The binder covered a largely helical surface of an alkyl sulfatase C-terminal domain-containing protein from a Euryarchaeota archaeon, where hydrophobic side chains lie among charged ones, many of them basic. All structures and binding outcomes described here were computed, not measured.

Target sequence: MEIGEELRRTIEKFVGEVNNNERVQKLIRKWSSVVNIWGRDIDEGYILEVQNGKVISVRKAASKDDATVKVIGDTATLIRMFNGKEKIAHLYLDGVIETYGSERDQIVLDAIARLLWS

Starting binder, 92 residues: MIDPEEVILEILKRSLGEDEAEAMYDEMKKSPLFSSIIDAVRSKQPKSAEELTDALARALFVAMFGGRFGGPDDILIEGLVEVIDAADDYED

Predicted complex (target, then binder):
Amino acid sequence: MEIGEELRRTIEKFVGEVNNNERVQKLIRKWSSVVNIWGRDIDEGYILEVQNGKVISVRKAASKDDATVKVIGDTATLIRMFNGKEKIAHLYLDGVIETYGSERDQIVLDAIARLLWS
Amino acid sequence: MIDPEEVILEILKRSLGEDEAEAMYDEMKKSPLFSSIIDAVRSKQPKSAEELTDALARALFVAMFGGRFGGPDDILIEGLVEVIDAADDYED
């Protein structure tokens, strides 16, 4: 299986977990954002479109700049992170991934992960 | 200046109802990071709910992503994110 396809499947699984987790849905019900998850080693990524707490679309990103909210890293790292094996804030602190966007949007991304996998 | 603790609790009450909000607030206060975050918000001298939630988002971001603590407790995060997301409904 190509690693880009593994990333896509990982992201789609994550989206299903976000959309079906009651605690996450309660927390983010007023949150709308567009998030680019970008594998920098393969120049490939996926856009999550979020409206009122629901991820309504997952599409292939046109570039790393296809959204202002971004999570950029090596694809293998992103796969582990979006499977709950690595923490966003720890990877950010260690410089392993880059996160961009408003502080509010970045906080919400980390909070989602914590509710899903803590 | 707006009192951050009073506004946080009021927003939680409006969002979650009084019983759940008070229970969550009591748990949030147990975190040693809560007073640190409140102090950071107070230092910005917010004059509106919007300014307060902006200062709160920045303080929470530093706590989660800045590396000094390993991150706030889940309850503190949940409570503060609820406040940040619900603040535009705050009025009186």

The starting binder met the target mainly through helices 4 and 5. Helix 4 lay across target Tyr92 and the stretch from Glu103 to Asp110, while helix 5 reached target Leu27 and several basic side chains. Each step mutated the current lead, initially this design, and was compared with it.

Step 1 combined Phe65Asn, Glu78Arg and Glu82Asp, and predicted affinity was far lower. No reliable binding mode emerged. Binder Phe65, in helix 4, had rested against target Ile88, Ala89, Tyr92, Gln106 and Asp110, while Glu78 and Glu82, in helix 5, had paired with target Arg23 and Arg29. Ring loss, charge reversal and a shortened acid could each have contributed.

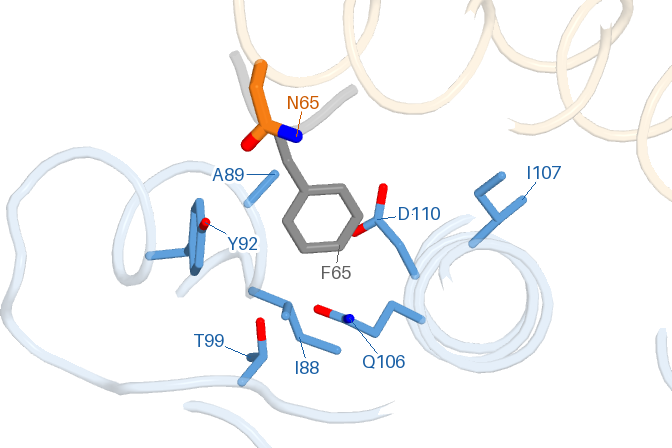
Phe65Asn, overlaid on the earlier pose near target Ile88, Ala89 and Tyr92, with the old side chain gray, the new one orange and target residues blue. Each close-up shows one of several predicted models, with close polar atoms joined by dashes; a bond that most other predictions lack is treated as absent in the text.

In step 2, Asp74Asn in helix 5 was predicted to be beneficial and became the current lead. The aspartate had formed a salt bridge with target Arg114, whereas the neutral amide only grazed target Arg23, Arg114, Leu115 and Ser118. These contacts did not explain the gain, but the ion pair was evidently dispensable in the model.

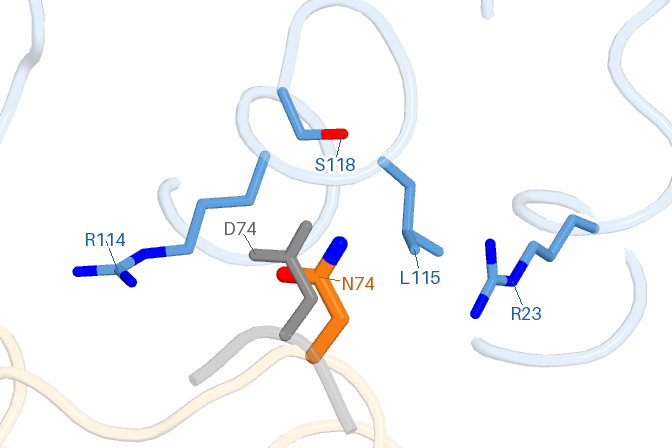
Asp74Asn with target Arg23, Arg114, Leu115 and Ser118.

Step 3, Phe65His with Ile84Leu, came out behind in the prediction. The smaller, more polar histidine ring retained target Ala89 and Tyr92 but lost Ile88, Gln106 and Asp110. In helix 5, side-chain packing against target Arg104 gave way to a backbone hydrogen bond from Leu84. Reduced coverage at position 65 was a plausible cause, though not an isolated one.

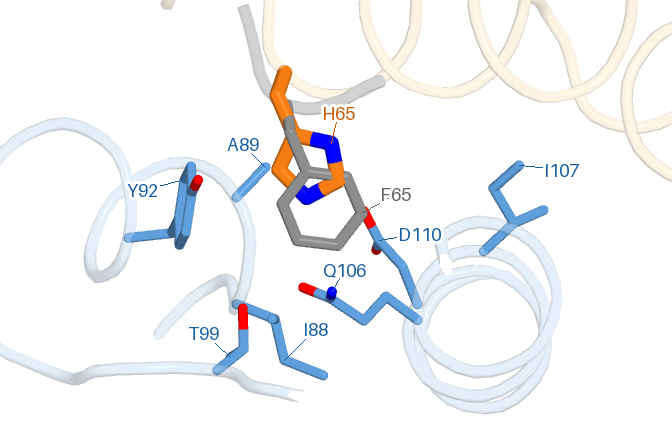
Phe65His among target Ile88, Ala89, Tyr92, Gln106 and Asp110.

Ser15Ala and Tyr25Phe, in step 4, gave a poorer predicted binder. Alanine removed the helix 1 hydroxyl and with it the hydrogen bond to target Arg29; position 25, in helix 2, had no persistent target contact with either ring. Elsewhere, binder Asn74 gained a hydrogen bond to target Ser118, and binder Ile77 lost target Ala111. Either missing hydroxyl might have mattered.

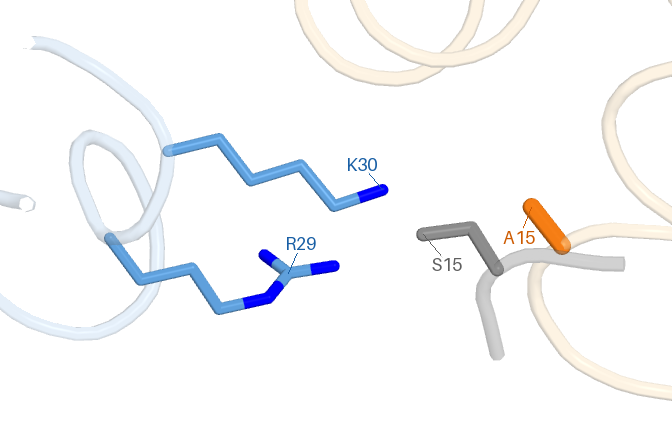
Ser15Ala beside target Arg29 and Lys30.

Step 5 made the single mutation Phe61Leu, which was predicted to be strongly deleterious. The helix 4 phenylalanine had lain against target Glu103, Gln106 and Ile107, and with leucine the binder could not be placed with confidence. Hydrophobicity alone thus seemed insufficient. A broad, flat ring may be needed to cover Ile107 and the aliphatic parts of its polar neighbours.

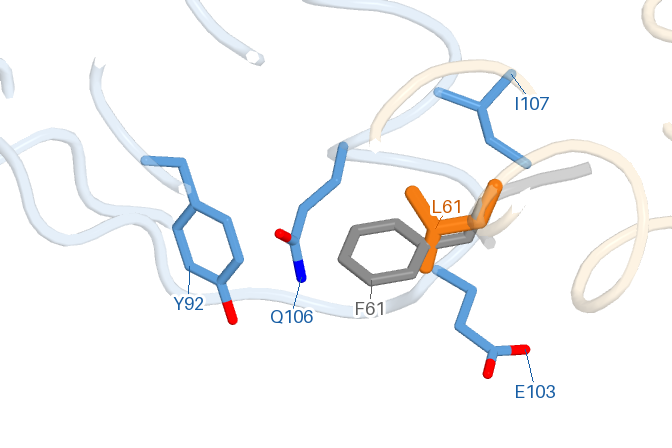
Phe61Leu with target Tyr92, Glu103, Gln106 and Ile107.

With Ala57Val, Phe61Asn and Glu82Gln in step 6, predicted affinity was much lower. Valine, in helix 4, fitted against target Glu103 and Arg104, which alanine had only brushed. Asn61 kept target Glu103 and Ile107 but not Gln106, and Gln82 exchanged the salt bridge with target Arg29 for marginal contact with Leu27. Binder Asp85 gained contact with target Lys30, while binder Ser15 and Phe65 lost target Arg29 and Ile88, respectively. Given step 5, removing the ring may have been enough to cause the decline.

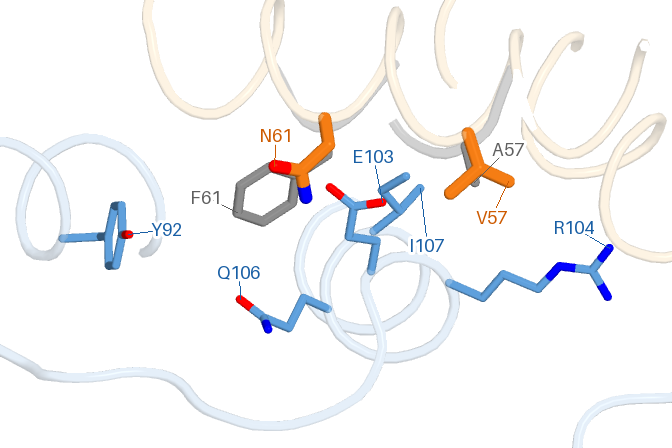
Phe61Asn and Ala57Val near target Glu103, Arg104, Gln106 and Ile107.

Step 7 paired Glu20Gln with Phe61Pro and was expected to hurt binding severely. The model found no dependable arrangement of the complex. Glutamine removed the helix 2 charge that had paired with target Lys26. Proline both eliminated the ring and, lacking an amide hydrogen, may have distorted helix 4.

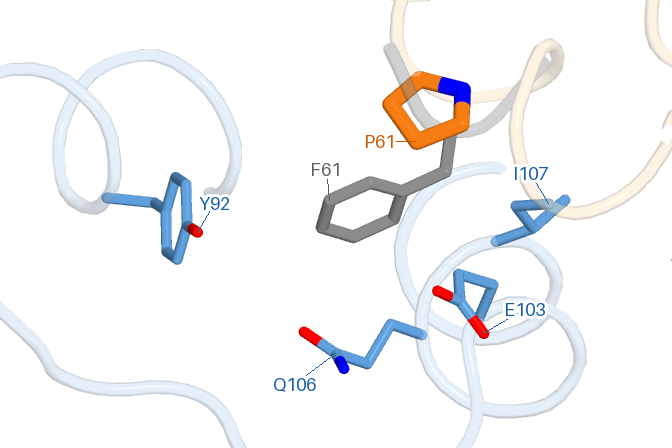
Phe61Pro, overlaid on the earlier pose, with target Glu103, Gln106 and Ile107.

In step 8, Phe61Met and Asp85Arg fell far behind in the prediction. The binder's position was again uncertain. Flexible methionine may have been a poor substitute for a rigid ring, and arginine put a positive charge where helix 5 had formed a salt bridge with target Arg104.

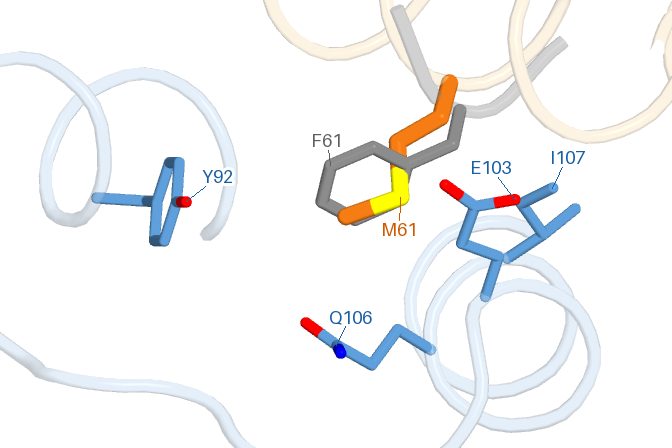
Phe61Met with target Tyr92, Glu103, Gln106 and Ile107.

Ser15Trp, Arg58Tyr and Phe65Lys made up step 9, a much poorer predicted binder. Trp15 leaned on target Lys26 instead of bonding to Arg29, and binder Glu20 lost its salt bridge to that lysine. Tyr58, in helix 4, still touched target Glu103 but could not form arginine's ion pair. Lys65 kept target Tyr92 and hydrogen-bonded to Thr99, leaving the rest of the phenylalanine's site. The new contacts apparently did not repay these losses.

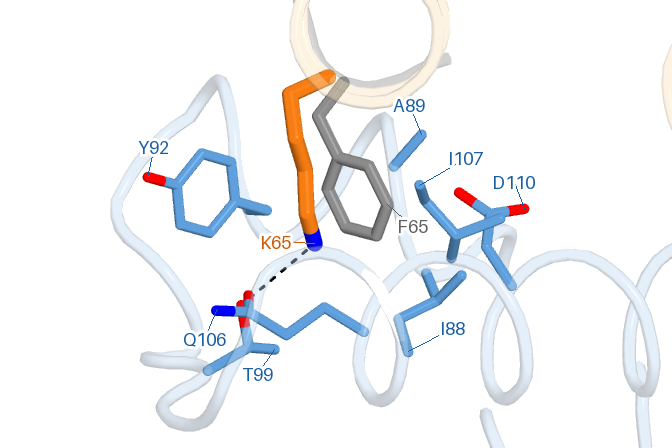
Phe65Lys among target Ile88, Ala89, Tyr92, Thr99 and Asp110.

Step 10 introduced Glu20Asn and Met64Ile, and predicted affinity was lower. The short, neutral Asn20 had no lasting target contact in place of the bridge to Lys26. In helix 4, Ile64 retained target Ile107 and Asp110 but not Ala111, perhaps because the branched chain has less reach than methionine. Binder Ile77 also lost target Ala111, and binder Glu78 lost target Leu27.

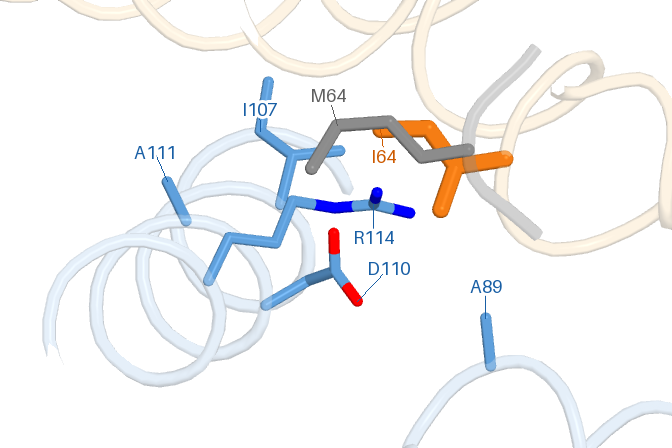
Met64Ile beside target Ile107, Asp110 and Ala111.

Phe65Gln with Ile84Gln, in step 11, was predicted to be highly deleterious. No trustworthy complex was obtained. Both mutations put polar amides where hydrocarbon had met the target, at the Ile88, Ala89 and Tyr92 patch and along Arg104, and probably weakened packing.

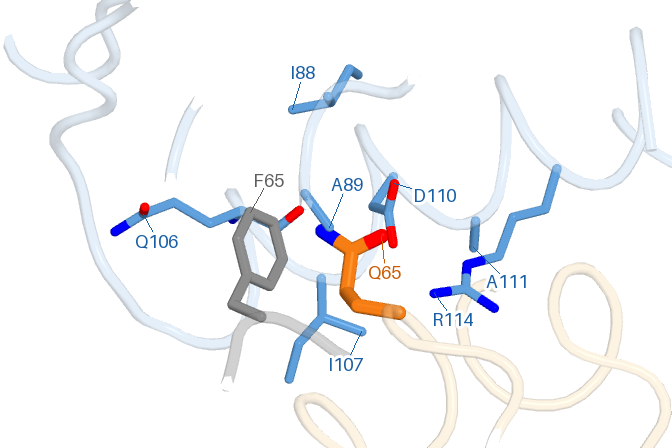
Phe65Gln, overlaid on the earlier pose, with target Ile88, Ala89, Gln106 and Asp110.

Step 12 tested Phe65Met alone, and it was expected to hurt. Methionine held target Ala89, Tyr92 and Asp110 but lost Ile88 and Gln106, while binder Asn74 gained a hydrogen bond to target Ser118. The predicted penalty was milder than for Phe61Leu, suggesting that a nonpolar chain could partly replace this ring.

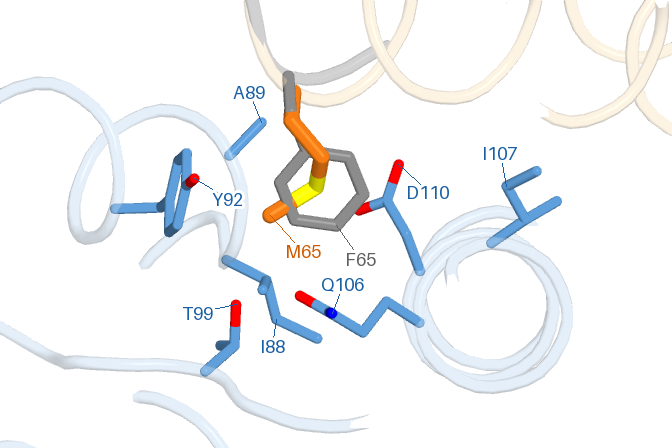
Phe65Met among target Ile88, Ala89, Tyr92, Gln106 and Asp110.

For step 13, Phe61Asp with Glu82Pro, predicted affinity was far lower. The binder had no well-defined placement. Aspartate would bring a negative charge close to target Glu103 and onto hydrophobic Ile107, while proline removed the partner of target Arg29 and may have disrupted helix 5.

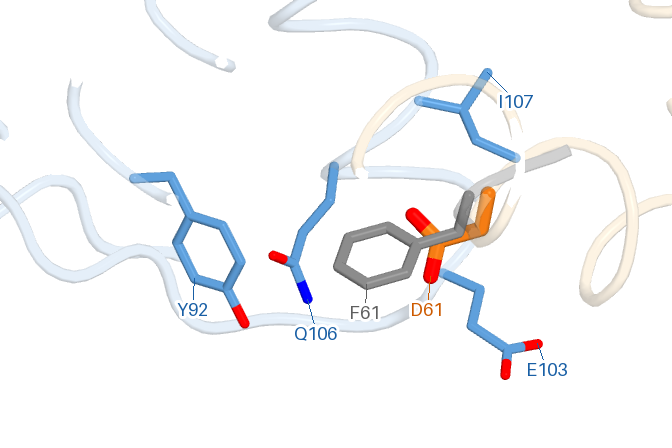
Phe61Asp with target Tyr92, Glu103, Gln106 and Ile107.

Step 14 comprised Glu20Leu, Arg68Tyr and Glu78Leu and came out far behind in the prediction. No convincing binding mode remained. Binder Glu20 and Glu78 had paired with target Lys26 and Arg23, and the loop residue Arg68 had paired with target Asp94 and contacted His90. Leucine might suit target Leu27 and Leu115 beside position 78, but the combined loss of charge pairing probably outweighed any such benefit.

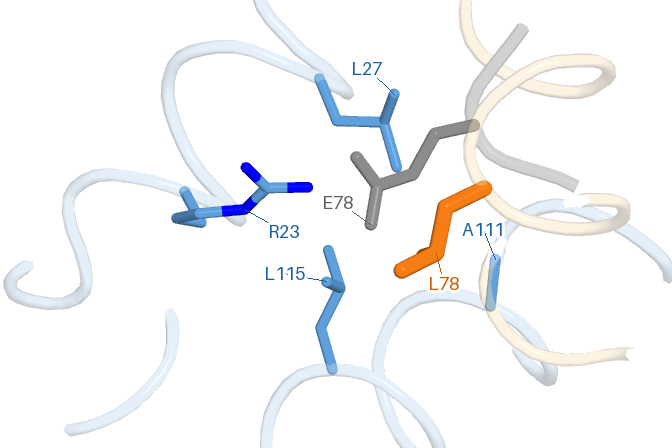
Glu78Leu with target Arg23, Leu27, Ala111 and Leu115.

In step 15, Ala57Thr and Ile84Leu gave a better predicted binder, which became the current lead. Threonine turned alanine's glancing contact into packing against target Glu103 and Arg104. Leu84 lay along target Arg104 and added a backbone hydrogen bond to it. Binder Asn74 bonded to target Ser118, although binder Arg58 packed less against target Glu103 and binder Phe65 lost target Ile88. A closer fit around Arg104 may explain the gain, but neither mutation was tested alone. Leu84 and the similarly shaped Val57 had appeared in unsuccessful steps, each alongside the loss of a phenylalanine.

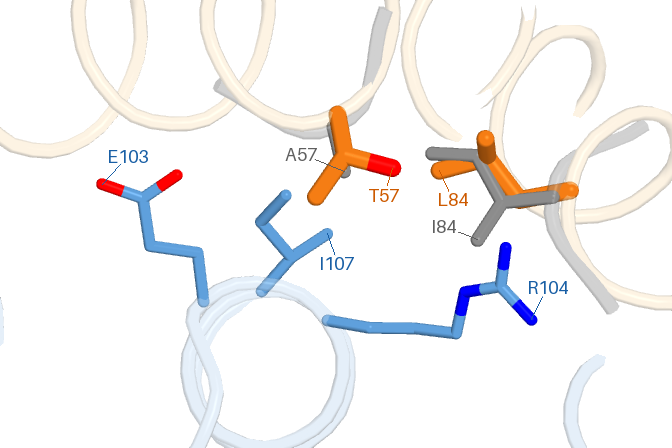
Ala57Thr and Ile84Leu with target Glu103, Arg104 and Ile107.

Step 16 combined Ile38Met, Phe69Leu and Gly71Asp; predicted affinity was higher, and all were retained. Position 38, in helix 3, had no stable target contact before or after, and loop position 69 gave up only a faint contact with target His90. In the same loop, Asp71 formed a salt bridge with target Arg114, where glycine had made no steady contact. Binder Arg68 lost its backbone hydrogen bond to target His90, and binder Ile77 lost target Ala111. The new ion pair was the most evident explanation, although it was not isolated.

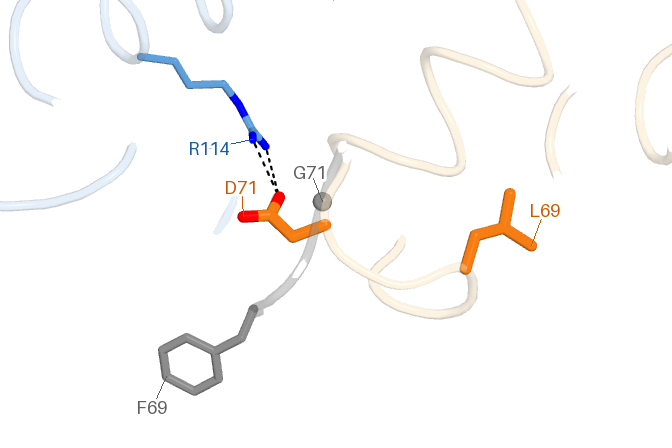
Phe69Leu and Gly71Asp near target Arg114, with the old binder overlaid on the new pose.

This design was the best overall, with a confidently modelled interface and far higher predicted affinity than the start. It carried Ile38Met, Ala57Thr, Phe69Leu, Gly71Asp, Asp74Asn and Ile84Leu.

Final binder: MIDPEEVILEILKRSLGEDEAEAMYDEMKKSPLFSSIMDAVRSKQPKSAEELTDALTRALFVAMFGGRLGDPDNILIEGLVEVLDAADDYED

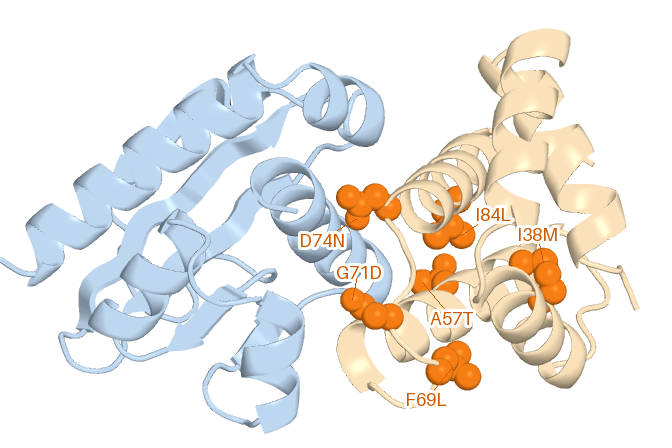
The final complex, with the target pale blue, the binder pale orange and side chains that differ from the start as orange spheres.

The predictions favored a hydrophobic face on binder helix 4, with Phe61 over target Glu103, Gln106 and Ile107, Phe65 against target Ala89 and Tyr92, and Leu60 and Met64 on target Ile107. Every variant that replaced either phenylalanine fell behind, always steeply for Phe61. Around this core, the best model placed binder acids opposite target bases: Glu20 with Lys26, Asp71 with Arg114, Glu78 with Arg23, Glu82 with Arg29 and Asp85 with Arg104. Binder Arg58 complemented target Glu103. Support for individual pairs was indirect, since they were changed only in combinations, and position 74 did better neutral than acidic. The predictions also favored binder Thr57 and Leu84 together around target Arg104. They argued against smaller, flexible or polar replacements for Phe61 and Phe65 and, less directly, against helix prolines and the removal or reversal of the paired charges.